The target is Macro domain-containing protein.

Target sequence: MIVQYVKGNAISLFLEGKYDIFGHGCNIFNRMGSGIAKEVRERLPQLYVMDLKTVSGDRNKLGTIQAALINVEGRTSCGVNMYTQATFWDPTDMLSYDAVRSTFTMLNDSVAETSVGGSNMTMCIPMIGAGLARGDWSKISAIIDEVTPNIDITVVEFDGSK

Starting minibinder: MRTALEIMIEFLRAQKEARKRGLNFRPDTTADLESGGMFYQLKRGEKVLDQAFALSKEERIEALEALLEVFKEEAR

Predicted structure:
């Protein structure tokens, strides 16, 4: 569930070692060209490399996730490409709310199936779908809350910092 | 049946558990993680308690199960 909102840069906070998981929304066209996606390409290249291995424009990617291990401050953490957006150019075919539900459900179910006990995994996300993807954040956040009982999610409201 | 993502999450939780117990868990991330390879070493001080090289999904599951047995033994 979303447990807090903070201001900052989600990638920077993740790279400080504050969270187990970083997640971000992806389009299906192998483009990390603007906004936070460009910063992901530059600062978390493991996620860009994984995205490039997929077929550009394949709508079957919608609602799926990829994960990579990322070394952060001498420990291992996880970055996740969440395919929540179809195009980056057609305002009638951008954010998919069904894909938001599916991606976060897959992640939550994977976390719930672990055999090692302990506290919930921690995750940071930007406001997925609310910016250039033209999504309604009140609807997106309600979906995330509904489907993530096994993850403590911090939403990072971008404040222009790096 | 465990997915690649579930196995990855279990290794992250194992790292958290090792740190809670004062053990050093060092995954060697020089392997190509996109192919599913993983190296790790678990130590108490300088003593190696467990280590593995796991390329296949099946090898990663076996390594994880062995690691969990080490945690049981360290809990006494």
């Amino acid at each position: 569930m979303i447990v807090q909102y903070v201001k900052g840069n989600a990638i920077s906070l993740f790279l400080e070692g504050k969270y187990d998981i970083f997640g971000h929304g992806c389009n299906i066209f192998n483009r990390m060209g603007s906004g936070i996606a460009k910063e992901v390409r530059e600062r978390l290249p493991q996620l860009y490399v994984m995205d490039l291995k997929t077929v550009s424009g394949d709508r079957n990617k919608l609602g799926t996730i990829q994960a990579a291990l990322i070394n952060v401050e001498g420990r291992t953490s996880c970055g996740v490409n969440m395919y929540t957006q179809a195009t980056f150019w057609d305002p009638t075919d951008m954010l998919s709310y069904d894909a938001v539900r599916s991606t976060f459900t897959m992640l939550n179910d994977s976390v719930a199936e672990t055999s090692v006990g302990g506290s919930n995994m921690t995750m940071c996300i930007p406001m997925i779908g609310a910016g250039l993807a033209r999504g309604d954040w009140s609807k997106i956040s309600a979906i995330i809350d509904e489907v993530t009982p096994n993850i403590d999610i911090t939403v990072v409201e971008f404040d222009g910092s790096k | 049946m465990r997915t690649a993502l579930e196995i990855m999450i279990e290794f992250l939780r194992a790292q958290k558990e090792a740190r809670k117990r004062g053990l050093n868990f060092r995954p060697d991330t020089t392997a190509d993680l996109e192919s599913g390879g993983m190296f790790y070493q678990l130590k108490r001080g300088e003593k190696v308690l467990d280590q593995a090289f796991a390329l296949s999904k099946e090898e990663r599951i076996e390594a994880l199960e062995a690691l969990l047995e080490v945690f049981k033994e360290e809990a006494r």

All structures and binding changes here were predicted by computer, not measured in the lab.

Carrying Leu12 to Trp in its first helix, the binder was predicted to bind far more weakly than the starting design. Leu12 had nestled against the target's Thr76, Ser77, Cys78 and Met121. The mutant could not be placed reliably, so its contacts were unknown, but tryptophan's double ring may have been too bulky for that space.

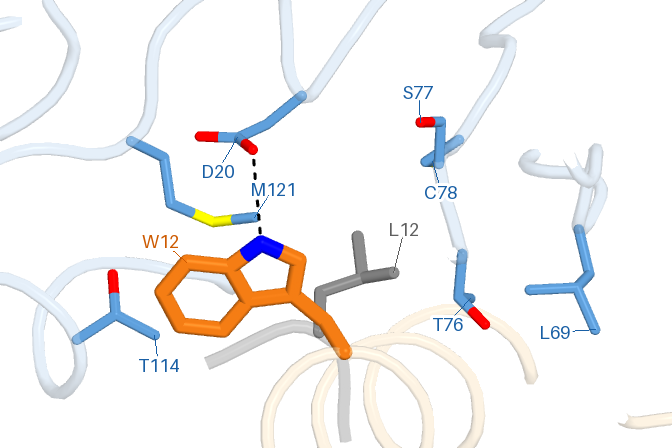
Binder Leu12 to Trp, with the old side chain gray, the new one orange, and target residues including Thr76, Ser77, Cys78 and Met121 blue. Only one of the repeated predictions is pictured each time, with dashes for its possible hydrogen bonds; the text counts only contacts that most of the models share.

Glu17 to Tyr and Arg19 to His were examined together in the same helix, and they diminished predicted binding. Glu17 had only grazed the target's Val116 and Gly117, while Arg19 had leaned on target Arg75. Both flexible, charged side chains became rings, but with no trustworthy pose for the pair, neither could be singled out.

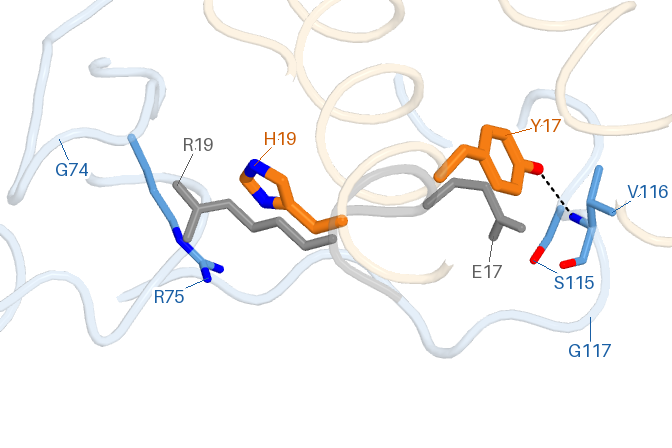
Binder Glu17 to Tyr and Arg19 to His, with target Arg75, Val116 and Gly117.

Introducing Arg13 to Trp with Arg19 to Met brought a decline in modelled binding. From the first helix, Arg13 had hydrogen-bonded to the target's Thr114 and the backbone of its Ser119, also touching Val116 and Met121. Losing those bonds might have mattered, as might altering the contact with target Arg75, but the complex was too uncertain to tell.

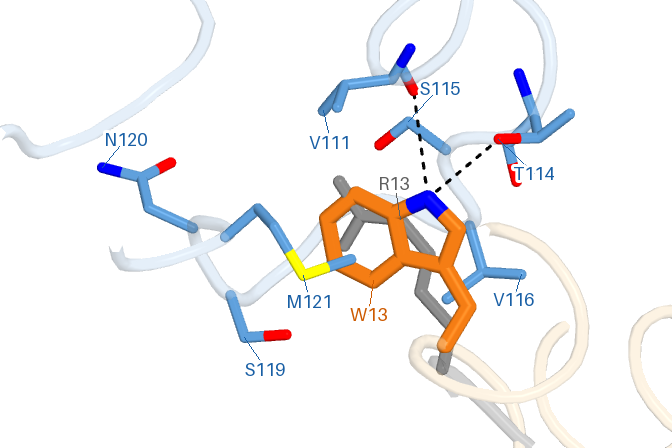
Binder Arg13 to Trp, with target Thr114, Val116, Ser119 and Met121.

Ile9 to Gln, paired with Met38 to Arg, lowered predicted binding sharply. Ile9, in the first helix, had packed against the target's Val111 and Thr114, whereas Met38, in the second strand, had no consistent partner. No dependable pose emerged. Making a greasy contact polar was a plausible cause, though neither mutation was tested alone.

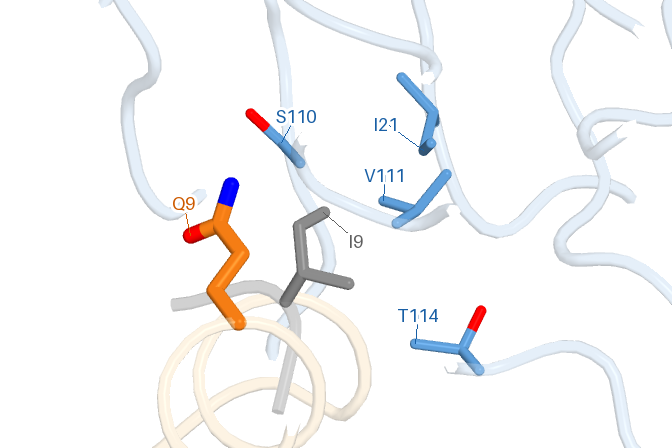
Binder Ile9 to Gln, with target Ile21, Ser110, Val111 and Thr114.

I'd call Leu5 to Val with Thr29 to Arg a loser for predicted binding. Leu5, early in the first helix, had rested on the target's Ile65 and Ser110, and Thr29, in the first strand, had brushed its Asn71 and Thr76. Valine's shorter reach or arginine's bulk could have hurt, but the mutant's placement was unresolved. The starting design remained the best so far.

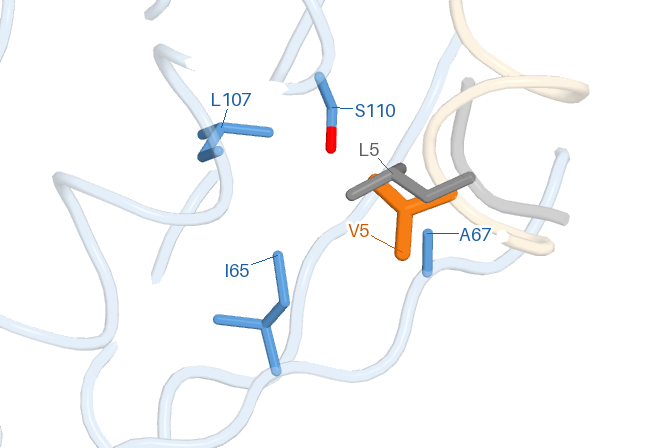
Binder Leu5 to Val, with target Ile65, Ala67, Leu107 and Ser110.

With Met8 to Gln in its first helix, the binder formed a stronger predicted interaction than the starting design. Methionine had lain along the target's Ala67, Ala68 and Leu69, and the more polar glutamine kept only Leu69. That smaller footprint did not explain the gain, but the mutant became the best design so far.

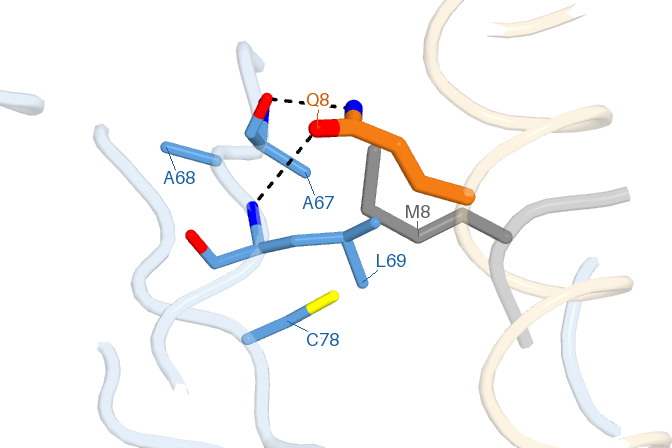
Binder Met8 to Gln, with target Ala67, Ala68, Leu69 and Cys78.

Next came Leu12 to Val and Ala31 to Val, and computed binding was essentially unaffected. Val12 kept leucine's contacts with the target's Thr76, Ser77 and Met121 and added Asp20 and Cys78. In the binder's first strand, Val31 reached target Pro45 and Val49 as well as Gln46, which alanine had already touched. The wider contact brought no clear benefit, and neither mutation was kept.

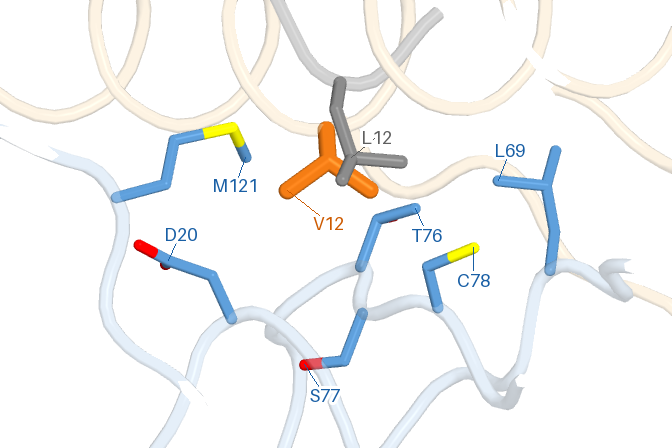
Binder Leu12 to Val, with target Asp20, Thr76, Ser77, Cys78 and Met121.

Introducing Ala4 to Glu and Gln8 to Met gave a large improvement in predicted binding, and both were carried forward. Met8 regained the target's Ala67 and Ala68 alongside Leu69. Near the start of the first helix, Glu4 just skimmed target Met50 and Ala67, where alanine had made no lasting contact. Binder Leu5 also picked up target Leu107, and binder Arg13 bonded to the backbone of target Thr114.

With methionine restored, this mutant differed from the starting design only by Glu4, which therefore accounted for its advantage over that design. Glutamate's faint contacts did not explain why, so its effect may have been indirect.

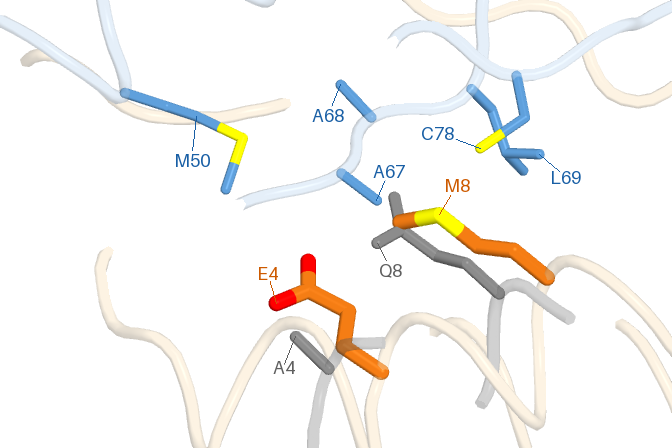
Binder Ala4 to Glu and Gln8 to Met, with target Met50, Ala67, Ala68 and Leu69.

Asp32 to Ile, in the first strand, lowered modelled binding. Aspartate had lightly touched the target's Val49, and isoleucine found no stable partner. Nearby, binder Pro27 lost target Leu69, and binder Thr29 lost its backbone hydrogen bond to target Asn71, suggesting that the mutation unsettled the strand.

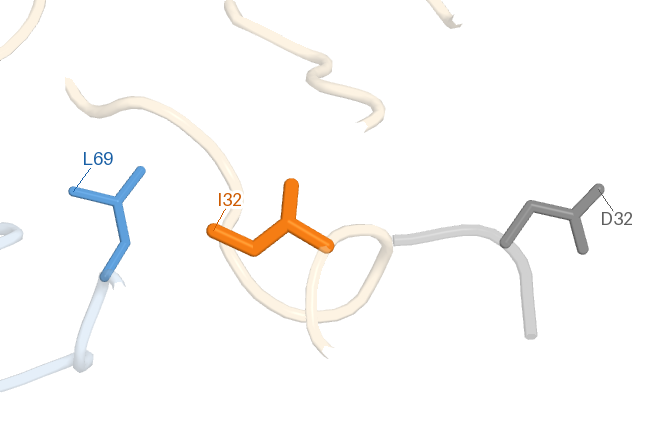
Binder Asp32 to Ile, with the old binder laid onto the new pose and target Leu69 drawn.

I'd call Leu12 to Phe neutral for predicted binding. In the best design so far, Leu12 touched the target's Asp20 and Ser77, while phenylalanine spread across Thr76, Ser77, Cys78 and Met121. New hydrogen bonds formed elsewhere to target Asn71 and Thr76, but binder Arg13 lost its hold on target Met121 and the Thr114 backbone. A single ring apparently fit, with gains and losses perhaps cancelling, and leucine stayed.

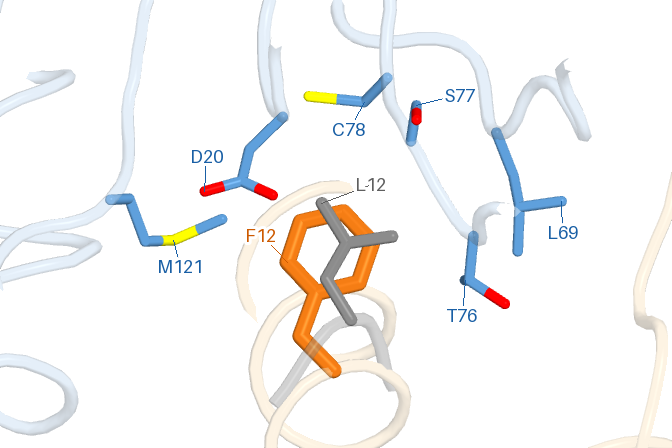
Binder Leu12 to Phe, with target Asp20, Thr76, Ser77, Cys78 and Met121.

Carrying Leu5 to Asp, the binder formed a far weaker predicted interaction than the best design so far. Leu5 had sat against the target's Ala67, Leu107 and Ser110. Aspartate instead touched target Ile65 and hydrogen-bonded to Ser110. That bond probably could not repay the cost of drawing a charge out of water into a largely hydrophobic patch.

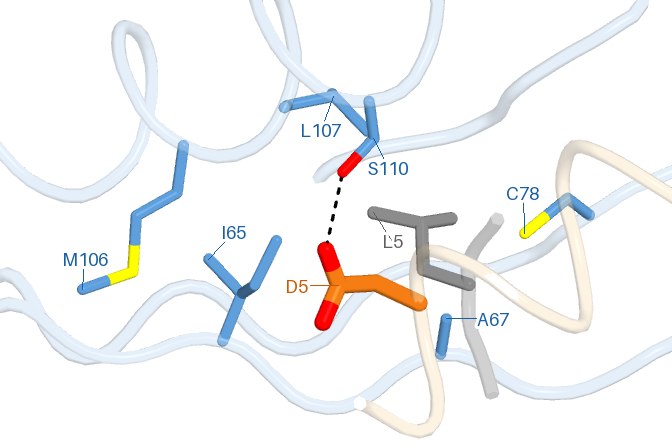
Binder Leu5 to Asp, with target Ile65, Ala67, Leu107 and Ser110.

Arg13 to Trp was then examined on its own, and it diminished computed binding. Arginine had hydrogen-bonded to the target's Ser115 and the backbone of its Thr114 while resting on Met121. Tryptophan traded the Ser115 bond for another to Thr114 and covered more of the target, including Val116. The cost may have come elsewhere, since binder Glu6, Pro27 and Thr29 lost contacts with target Ser110, Leu69 and Asn71, respectively.

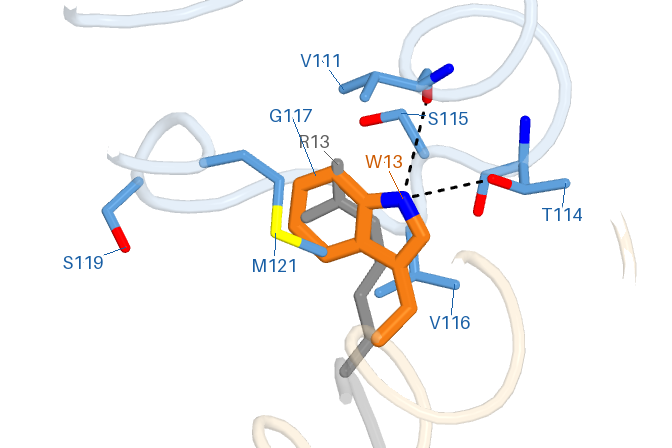
Binder Arg13 to Trp, with target Thr114, Ser115, Val116 and Met121.

Introducing Pro27 to Val in the first strand brought an improvement in predicted binding. Proline had packed against the target's Leu69 and Thr76, with a backbone hydrogen bond to the latter. Valine kept Leu69 and that bond. Meanwhile, binder Leu12 regained target Thr76 and Met121, and binder Thr29 settled against target Gln46, although binder Gln15 lost its bond to the Thr76 backbone. Valine generally suits a strand better than proline does, which may have helped the binder seat itself. This mutant became the best design so far.

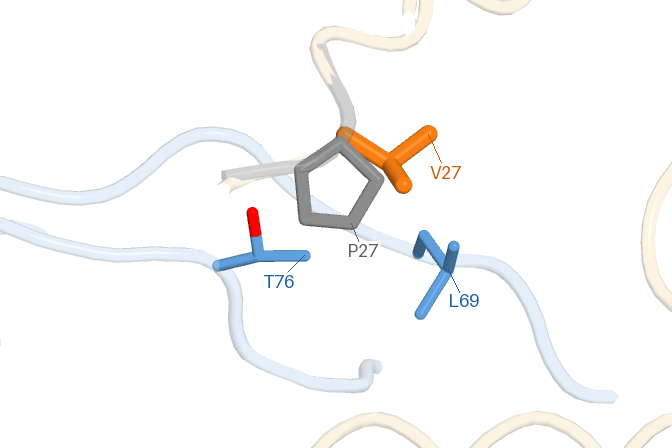
Binder Pro27 to Val, with target Leu69 and Thr76.

Further along that strand, Thr29 to Ala kept modelled binding steady. Threonine had made backbone hydrogen bonds to the target's Gln46 and Asn71 and pressed against Gln46 and Leu69. Alanine preserved the Gln46 bond and the Leu69 contact, suggesting that threonine's extra atoms contributed little. The mutation was not carried forward.

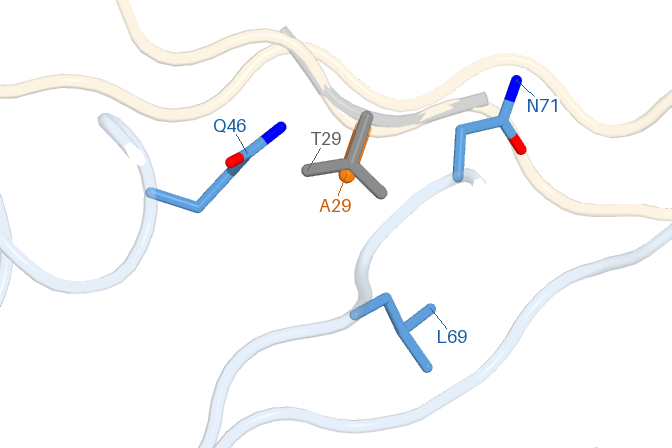
Binder Thr29 to Ala, with target Gln46, Leu69 and Asn71.

I'd call Lys16 to Tyr with Ala31 to Met a loser for predicted binding. Lys16, in the first helix, had formed a salt bridge with the target's Asp20 while sitting near its positively charged Arg75, and tyrosine made no lasting contact. Met31 touched the same target residues as alanine had: Pro45, Gln46 and Val49. Either the change at position 16 or crowding by methionine could have been responsible.

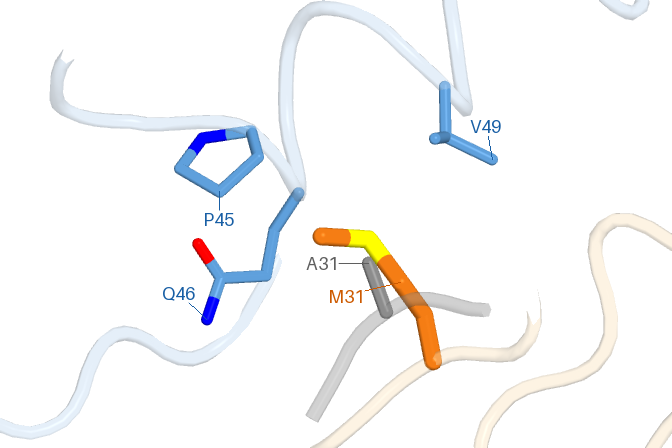
Binder Ala31 to Met, with target Pro45, Gln46 and Val49.

With Leu12 to Asn, the binder formed a weaker computed interaction than the best design so far. Leucine had filled the space among the target's Asp20, Thr76, Ser77 and Met121. Asparagine hydrogen-bonded to Asp20 and the Thr76 backbone but packed only against Met121. Since a polar side chain gives up bonds to water when it enters an interface, the new bonds were probably a poor trade for leucine's hydrophobic fit.

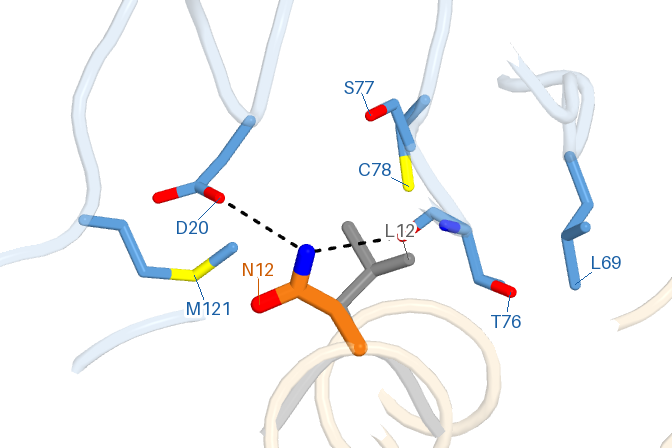
Binder Leu12 to Asn, with target Asp20, Thr76, Ser77 and Met121.

Lys16 to His was examined next, and predicted binding was essentially unaffected, so lysine stayed. Histidine had no consistent partner, giving up both the attraction to target Asp20 and the likely repulsion from target Arg75. The two may have roughly cancelled. That made the lost salt bridge alone an unlikely explanation for the decline seen with Tyr16 and Met31.

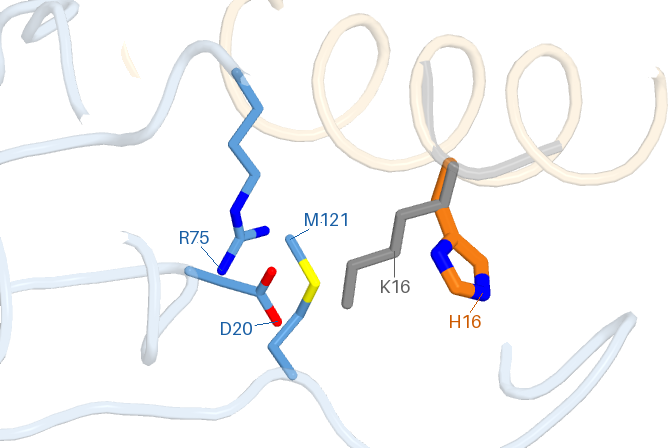
Binder Lys16 to His, with target Asp20, Arg75 and Met121.

Introducing Arg13 to Trp again, now alongside Val27, produced no clear shift in modelled binding. Here arginine had hydrogen-bonded to the backbones of the target's Val111 and Thr114 and leaned on Thr114 and Met121. Tryptophan kept the Thr114 bond and lay against Ser115, Val116 and Met121. This time the binder's first strand was not seen to lose contacts, perhaps because Val27 helped it accommodate the ring. Arginine was retained.

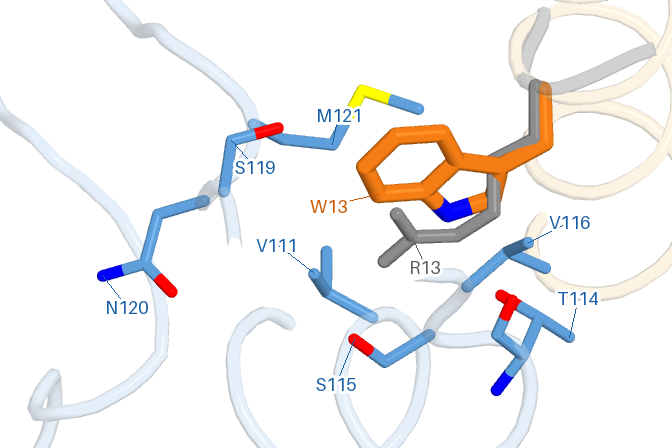
Binder Arg13 to Trp, with target Val111, Thr114, Ser115, Val116 and Met121.

The best design overall carried Ala4 to Glu and Pro27 to Val. It had a confidently modelled interface and was predicted to bind far better than the starting design.

Final minibinder: MRTELEIMIEFLRAQKEARKRGLNFRVDTTADLESGGMFYQLKRGEKVLDQAFALSKEERIEALEALLEVFKEEAR

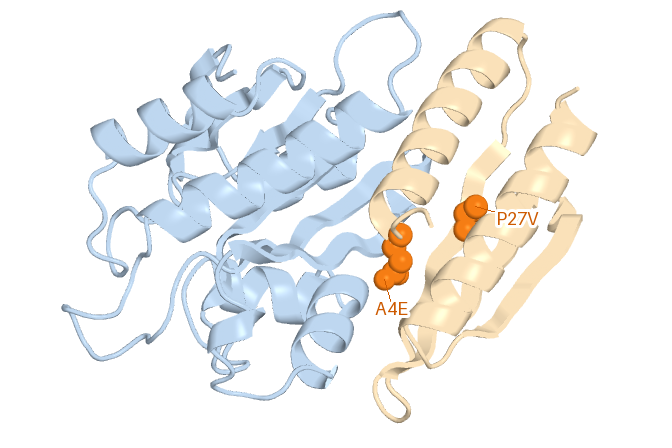
The whole final complex, with the target pale blue, the binder pale orange, and the side chains of binder Glu4 and Val27 as orange spheres.

Taken together, the predictions favored a hydrophobic face on the binder's first helix. Leu5 met the target's Ala67 and Leu107, Met8 lay along its Ala67 to Leu69, Ile9 sat against its Val111 and Thr114, and Leu12 fitted beside its Thr76 and Met121. Position 12 did best with a moderately sized nonpolar side chain: leucine, phenylalanine or, in a paired mutant, valine. Position 8 was an exception, since glutamine beat methionine in the starting design. Around that face, the predictions favored glutamate over alanine at position 4, and arginine at position 13 for bonding to target Thr114, with tryptophan at best a match. The salt bridge from Lys16 appeared dispensable.

In the binder's first strand, the predictions favored valine over proline at position 27, beside target Leu69, with backbone hydrogen bonds running to target Thr76 and Gln46. Small side chains sufficed at positions 29 and 31. The mutations to avoid were aspartate at position 5, tryptophan or asparagine at 12, and isoleucine at 32. Glutamine at 9 and methionine at 31 also looked risky, though each was tested only alongside another mutation.